A leucine near the start of the target's chain sits in the middle of this binding site, where two helices of the binder close over it. The target is a bacterial L-threonylcarbamoyladenylate synthase, and the binder is a 75-residue helical miniprotein.

Target sequence: MDPKSPQLEVVQQACEVLRRGGLVAFPTDTLYALGANALDPAAIERVLTVKGRHHGKPLSVLVPSVEAGAALAASLPDGAQALMRAFWPGALTVVVRASAKIPSVLTAATGTVGLRMPAGAVAQALLAAFAGPIIGTSANKTGAADPADAKTVQKAIGGQIDLVLDGGRVALGVPSTVIDCTAEPARILREGAISRAKLQEKITLA

Starting binder: SEKEDEERFKEIVKNGTPSEQLKFLAKIEKERGAEKALEYMKRLMKELKGKNEQLYMVIVALYYFFKEQLKKANQ

Backbone model:
Amino acid sequence: MDPKSPQLEVVQQACEVLRRGGLVAFPTDTLYALGANALDPAAIERVLTVKGRHHGKPLSVLVPSVEAGAALAASLPDGAQALMRAFWPGALTVVVRASAKIPSVLTAATGTVGLRMPAGAVAQALLAAFAGPIIGTSANKTGAADPADAKTVQKAIGGQIDLVLDGGRVALGVPSTVIDCTAEPARILREGAISRAKLQEKITLA
Amino acid sequence: SEKEDEERFKEIVKNGTPSEQLKFLAKIEKERGAEKALEYMKRLMKELKGKNEQLYMVIVALYYFFKEQLKKANQ
Repeated sequence: MDPKSPQLEVVQQACEVLRRGGLVAFPTDTLYALGANALDPAAIERVLTVKGRHHGKPLSVLVPSVEAGAALAASLPDGAQALMRAFWPGALTVVVRASAKIPSVLTAATGTVGLRMPAGAVAQALLAAFAGPIIGTSANKTGAADPADAKTVQKAIGGQIDLVLDGGRVALGVPSTVIDCTAEPARILREGAISRAKLQEKITLA
Repeated sequence: SEKEDEERFKEIVKNGTPSEQLKFLAKIEKERGAEKALEYMKRLMKELKGKNEQLYMVIVALYYFFKEQLKKANQ
């Protein structure tokens, strides 16, 4: 965000962009996210177009609280709940069965959704201001470099989206860890910022 | 006015949602400036502590982030 511009006003502007179906890139603790209203099918389709189309993989959703995340799950296994309590806010995406509220275009017809309560002041402020779920996929074309700063995001996708929030360089610069809790035992789909060893302290893993 | 701002602040602390509280802070930032918004953020943290710890921690993170951005703008 421009240091000479009102900082809280820019977060409010981003919130209004999301409400009208627009796309916003913003920093999280891990990477810059490409965000849209997760309950708006047209906005979800725009995200897929910008990224170069996901082939059968569901998008992840950022939430402002554990309670908001739980509300998007059709059921919440004890293991998923334990992970949410232990690692949220933070760099862990927990895959669960999606509630009927979540559009099938977001789940890629799998019936599952990745949920995360991110860390990072900008992401937390935006989620609290919007008061709803925001898509949280990396702010790049599929397969491109990890978007760790606003300049990278602007260059890669800035012409295809409605707003880029410049919150400086992200803290971690690596993606979140993704764990599938839809089956027992839970299974790591992607090891990112949180190690297998740390996860095993809280639950049994496949 | 400042008196109207005070009355509005007390109302949103008592009855406002997190989204309404952030909207108030953005309005203060626009109309009264960044330093006045930081003052209200500090007061909001005081009201949230012990009552809504999750939002309290969000506002704390935002306060220090915004304060640091303001320092850079003044250099």

Every structure and effect described here is computed, and none has been confirmed by experiment.

That leucine is target Leu8. From helix 2 of the binder, Ala26 and Glu29 rest against it, while Ser19 and Leu22 reach target Ala129 on a neighbouring helix. From helix 4, Leu62 and Phe66 meet the same leucine, and Phe65 covers target Ala121 and Val122. Each mutant is made from, and compared with, the reference: the best binder so far, initially the starting one.

The modeled complex suggests that Pro18→Gln greatly loosens binding. Pro18, early in helix 2, only grazes target Ala128, yet the mutant cannot be placed reliably on the target. The proline may matter more for shaping the start of the helix than for its contact.

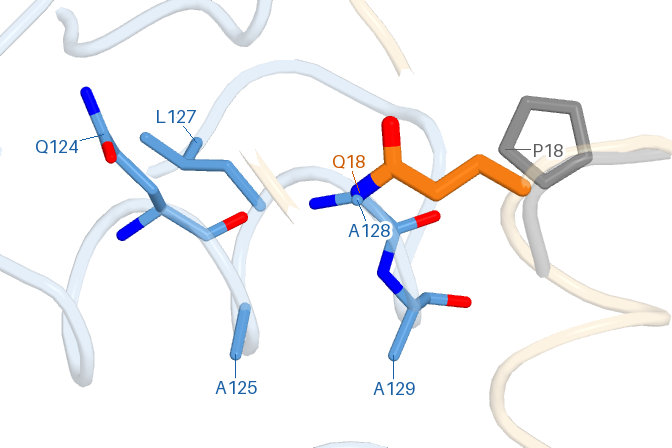
Pro18→Gln overlaid on the reference pose, with the old side chain in gray, the new one in orange and target residues, including Ala128 and Ala129, in blue. Dashes in these pictures mark polar contacts in a single prediction; some don't hold up in repeat predictions, and the text doesn't count them.

Glu29→Ala + Met41→Tyr is predicted to bind far less strongly than the reference. Glu29 lies along target Pro6, Gln7 and Leu8 and hydrogen-bonds to the backbone of Gln7, Leu8 and Glu9. A carboxylate suits the exposed amides at the start of a helix, and alanine cannot replace it. Met41, in helix 3, just brushes target Leu8, where tyrosine may be too bulky. No dependable pose remains, and either mutation could be responsible.

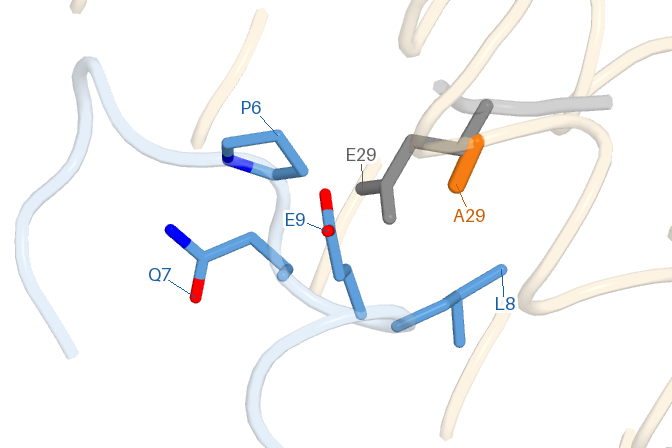
Glu29→Ala on the reference pose, beside target Pro6, Gln7, Leu8 and Glu9.

With Pro18→Val + Leu62→Lys, interaction with the target is expected to be strongly disfavoured. Leu62 fits against target Leu8 and Ala125, a nonpolar spot with little to compensate a lysine's charge. That could explain why no clear complex emerges, although the proline is lost too.

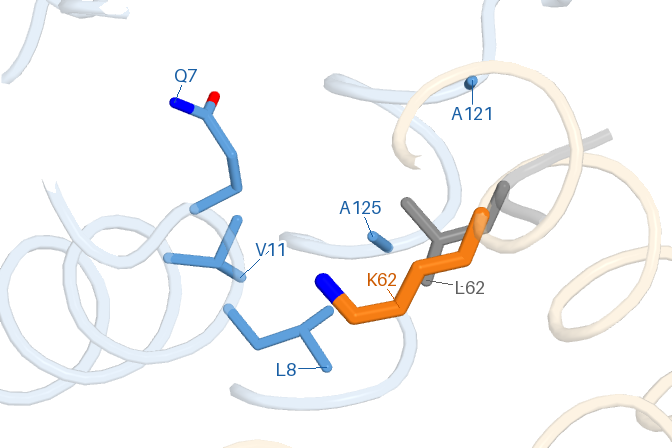
Leu62→Lys on the reference pose, near target Leu8, Val11 and Ala125.

Introduced into the reference, Ala26→Trp + Lys30→Pro produces a large loss in predicted binding. Ala26 tucks against target Leu8 and Gln12, and Lys30 forms a salt bridge with target Glu9. The mutant has no settled pose: tryptophan may crowd the interface, while proline removes the charge and probably distorts helix 2.

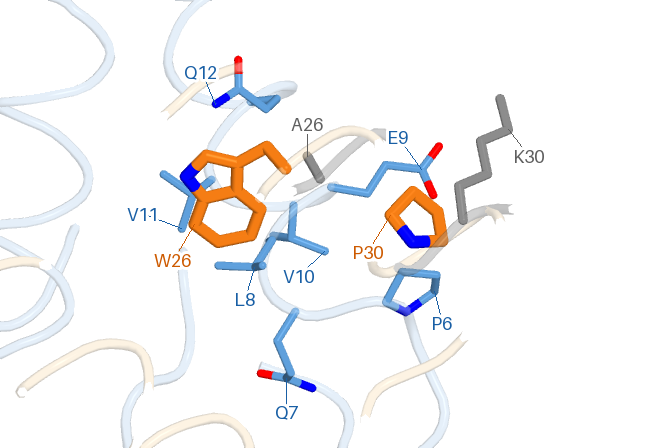
Ala26→Trp + Lys30→Pro on the reference pose, facing target Leu8, Glu9 and Gln12.

Adding Leu22→Asn + Gln54→Glu is expected to make binding much weaker. Leu22 covers target Ala128 and Ala129, whose methyl groups offer asparagine no polar partner. Gln54, in helix 4, leans on target Ser65 and Met117, and glutamate brings a charge there. The mutant's placement is uncertain, and the two effects cannot be separated.

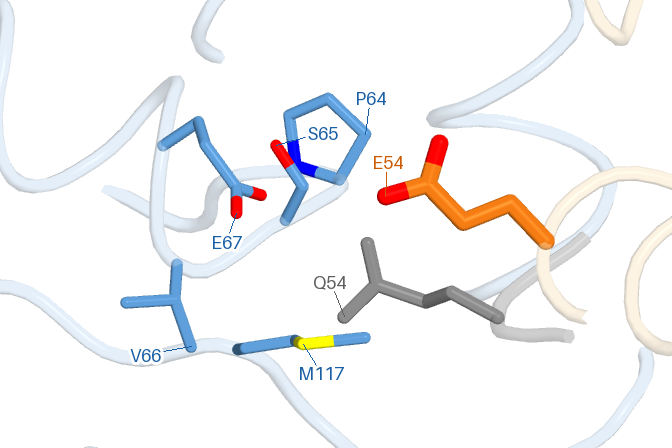
Gln54→Glu on the reference pose, near target Ser65, Glu67 and Met117.

Modeling suggests that Lys36→Gly sharply loosens binding. Lys36, in helix 3, has no lasting contact with the target, so contacts do not explain why the complex becomes ill-defined. Glycine favours helices poorly and may weaken the binder's own fold.

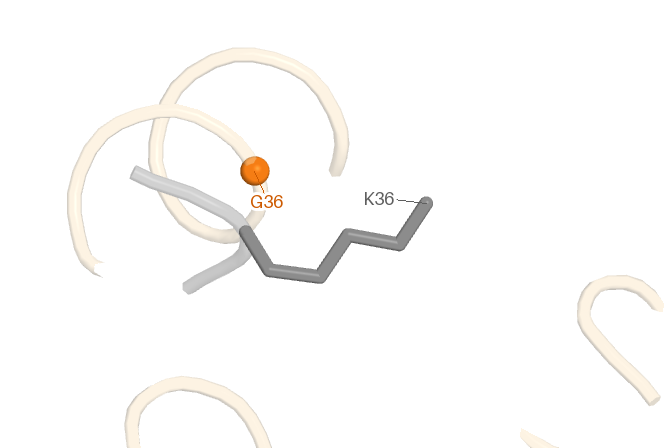
Lys36→Gly on the reference pose, with no target residue close enough to draw.

The Leu25→Ile mutant is computed to bind far less strongly than the reference. Leu25, in helix 2, only skims target Leu8, too little to account for the loss of a reliable pose. Isoleucine has the same size but branches nearer the backbone, which may upset packing within the binder.

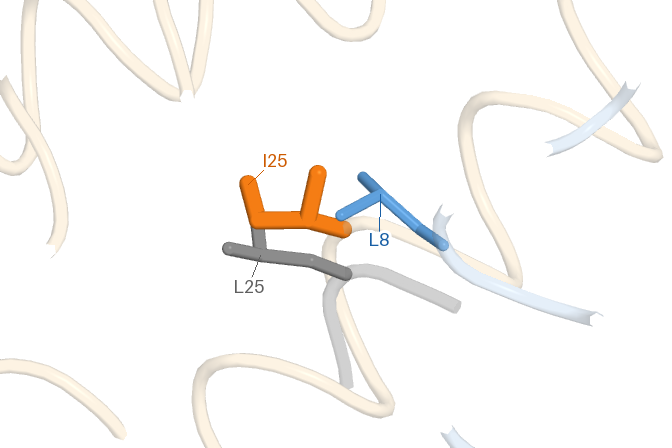
Leu25→Ile beside target Leu8.

With Leu22→His, the interaction is predicted to be heavily disfavoured. Leucine's contact with target Ala128 and Ala129 gives way to no clear arrangement. Both histidine and the earlier asparagine are more polar than leucine, which suggests that this position needs a hydrophobic side chain.

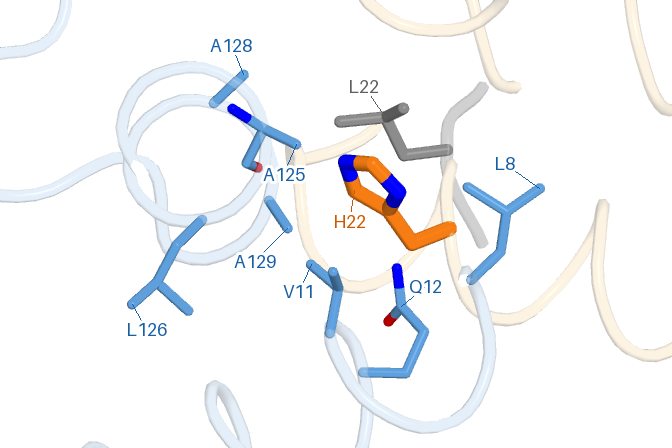
Leu22→His on the reference pose, among target Val11, Gln12, Ala128 and Ala129.

Introduced into the reference, Ala73→Phe produces essentially no net change in predicted binding. Near the end of helix 4, alanine touches target Pro3, whereas phenylalanine lies against target Lys4. One peripheral contact seems to substitute for another, and the mutation is not kept.

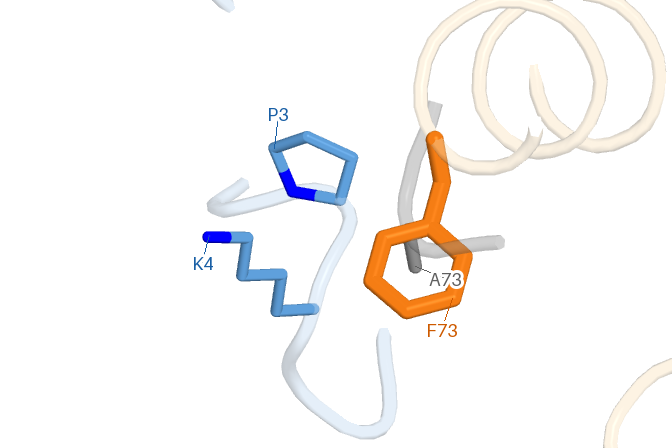
Ala73→Phe with target Pro3 and Lys4.

Adding Pro18→Ile makes modeled binding weaker. Isoleucine presses on target Ala128 more fully than proline does, and binder Ala26 and Phe65 pick up target Glu9 and Gly167, respectively. However, binder Ser19 loses its hydrogen bond to the backbone of target Ala129, Leu22 leaves target Ala128, and Ala26 leaves target Gln12. As with glutamine, replacing the proline appears to disturb how helix 2 sits.

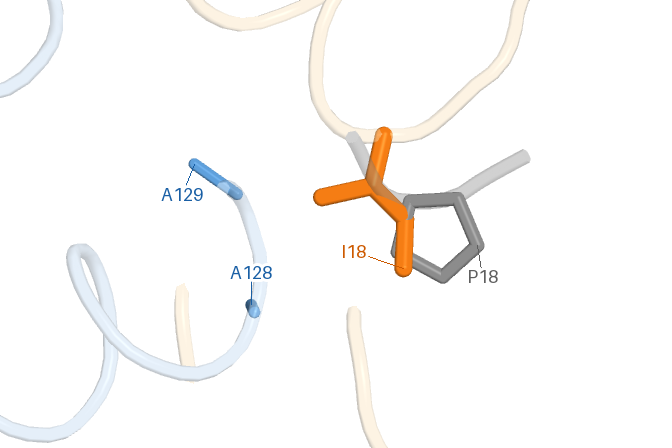
Pro18→Ile with target Ala128 and Ala129.

The prediction for Ala61→Phe + Ala73→Gln is that it greatly loosens binding. These helix 4 alanines touch target Ala121 and Pro3, respectively, and the mutant finds no convincing pose. Since position 73 accepts a phenylalanine, crowding at 61 is the likelier cause, though this pair does not isolate it.

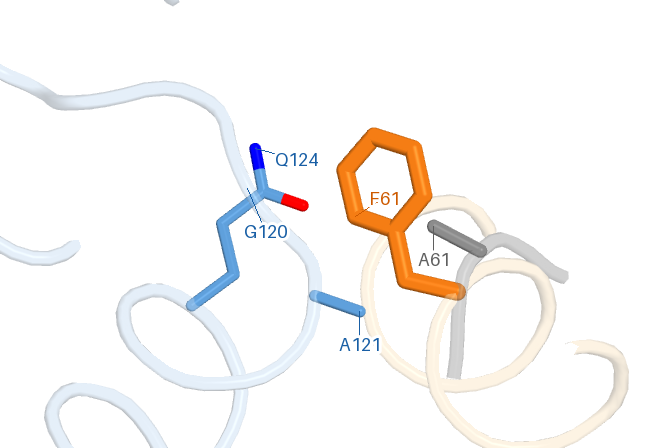
Ala61→Phe on the reference pose, near target Gly120, Ala121 and Gln124.

Leu62→Gln is predicted to bind much less strongly than the reference. Without the leucine against target Leu8 and Ala125, the binder has no trustworthy placement. Glutamine is neutral, so polarity even without lysine's charge seems poorly tolerated here.

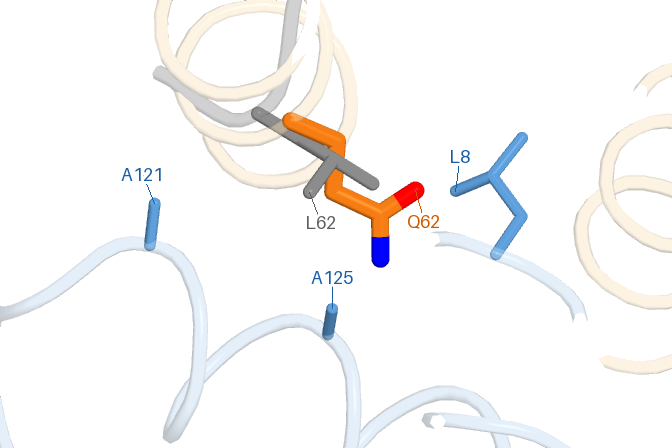
Leu62→Gln on the reference pose, with target Leu8, Ala121 and Ala125.

With Ala26→Arg, interaction with the target is expected to be strongly disfavoured. Alanine lets helix 2 lie close to target Leu8 and Gln12, whereas arginine leaves the complex unresolved. Taken with the tryptophan mutant, this points to a space too tight for a large side chain.

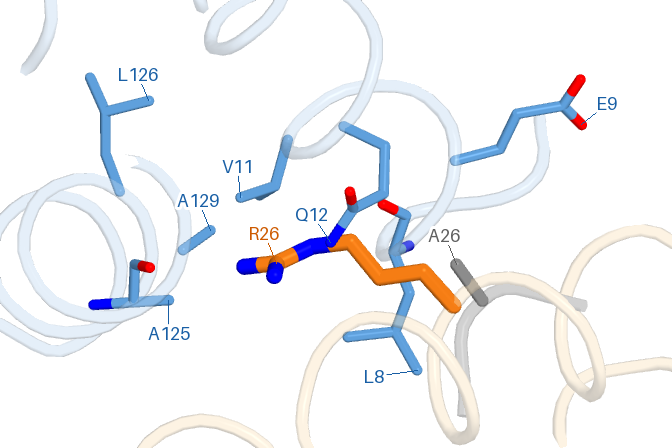
Ala26→Arg on the reference pose, near target Leu8, Glu9 and Gln12.

Introduced into the reference, Ser19→Glu produces a gain in predicted binding. Serine hydrogen-bonds to the backbone of target Ala129. Glutamate gives up that bond but still touches the alanine, and it extends to target Cys15 and forms a salt bridge with target Arg19. Nearby contacts shift as well: binder Pro18 settles on target Ala128 as Leu22 leaves it, and binder Val58 gains target Ala125. The new charge pair is the most plausible source of the gain, and this mutant becomes the reference.

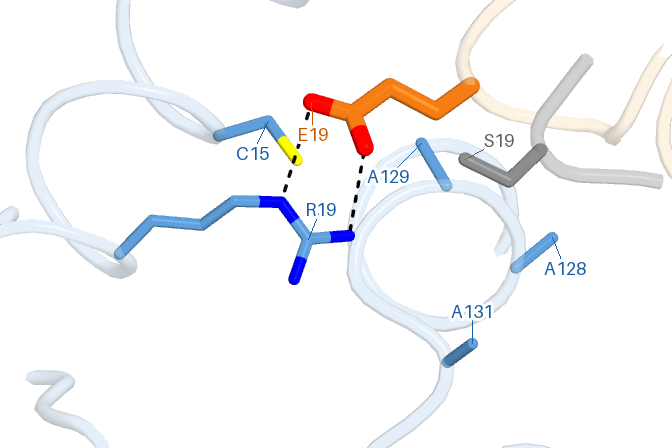
Ser19→Glu with target Cys15, Arg19 and Ala129.

Adding Asn15→Gly + Ile59→Ala is expected to make binding tighter. Neither position, 15 in a loop or 59 in helix 4, holds a steady contact with the target before or after. Elsewhere, binder Leu22 and Met41 close on target Leu8, and Pro18 moves from target Ala128 to Ala131, while Glu19 and Lys23 release target Ala129 and Gln12, respectively. A more flexible loop or a smaller side chain may let the helices reseat, but neither mutation can be credited alone. Both are carried into the new reference.

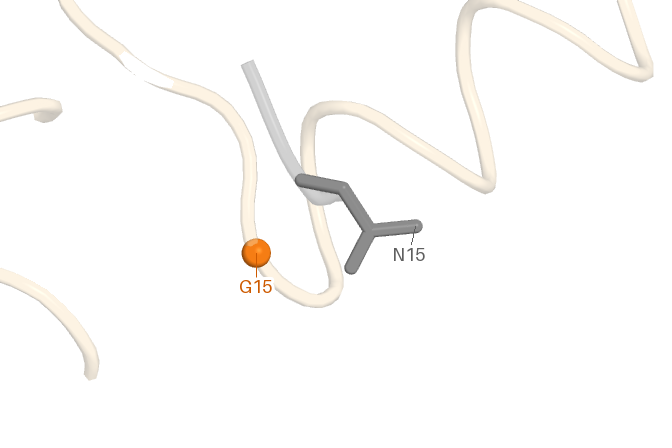
Asn15→Gly, with no target residue near enough to draw.

The modeled complex suggests that Ala61→Glu loosens binding. In this reference, Ala61 lightly brushes target Gln124, Ala125 and Ala128. Glutamate makes fuller contact with Gln124 and Ala128 but gains no salt bridge or hydrogen bond, so partly shielding its charge from water probably costs more than the contact returns.

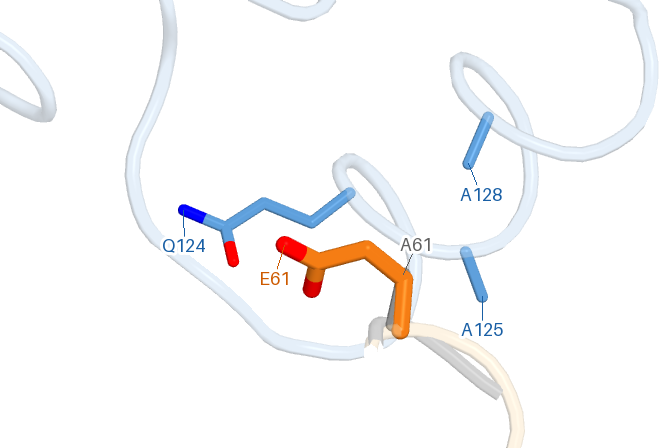
Ala61→Glu with target Gln124, Ala125 and Ala128.

Leu25→Lys + Ala61→Leu is computed to bind far less strongly than the reference. Both original residues touch the target only lightly, Leu25 at Leu8 and Ala61 around Ala125, yet the mutant has no reliable pose. A charge in a nonpolar spot and added bulk at 61 are both plausible causes, in keeping with the other mutations at these positions.

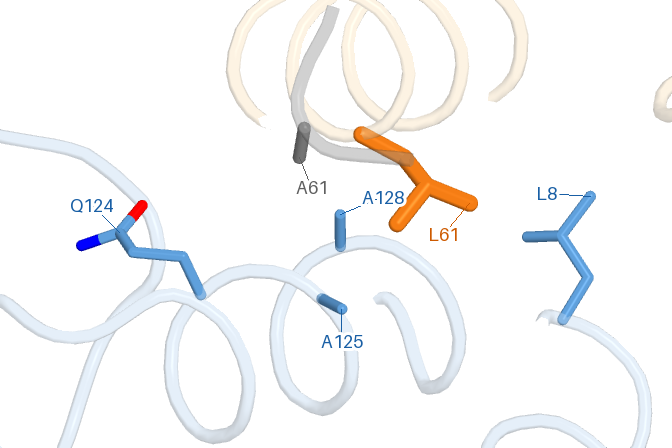
Ala61→Leu with target Leu8, Gln124, Ala125 and Ala128.

With Phe66→Leu, interaction with the target is predicted to be favoured. Phenylalanine, in helix 4, contacts target Gln7 and Leu8, while leucine keeps only Gln7. Binder Leu62 now meets target Leu8 as Leu22 leaves it, and Lys30 gains target Pro6. The smaller side chain may allow its neighbours a better fit, and the mutation is kept.

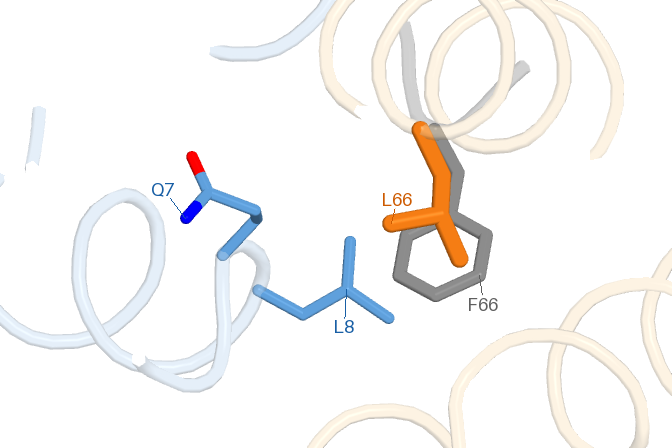
Phe66→Leu with target Gln7 and Leu8.

The best design of the series carries Asn15→Gly + Ser19→Glu + Ile59→Ala + Phe66→Leu. It is predicted to bind far better than the starting binder, with a confidently modeled interface.

Its sequence: SEKEDEERFKEIVKGGTPEEQLKFLAKIEKERGAEKALEYMKRLMKELKGKNEQLYMVAVALYYFLKEQLKKANQ

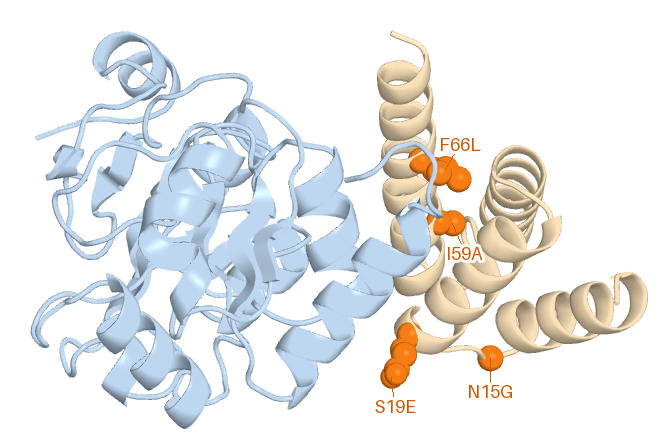
The whole final complex, with the target in pale blue, the binder in pale orange and the side chains that differ from the start as orange spheres.

The predictions favour a binder that surrounds target Leu8 and the adjacent alanine-rich helix with well-fitted nonpolar side chains. Binder Ala26, Met41, Leu62 and Phe65 enclose that leucine, with Phe65 also spanning target Val11, Ala121, Val122 and Ala125. Binder Leu22 covers target Val11 and Gln12, Val58 meets target Ala128, and Pro18 rests on target Ala129 and Ala131. Beside target Gln7, leucine is preferred to phenylalanine at position 66.

Around this core, they favour polar groups with definite partners: binder Glu29 on the backbone of target Gln7 and Leu8, Glu19 with target Arg19, Lys30 with target Glu9, Gln69 with target Gln7, and Lys72 on the backbone of target Gly167. Away from the interface, binder Gly15 and Ala59 are favoured as a pair. The predictions argue against polar side chains at binder positions 22 and 62, larger ones at 26 and 61, glycine at 36, and replacing Pro18 or Leu25, however slight the original contact looks.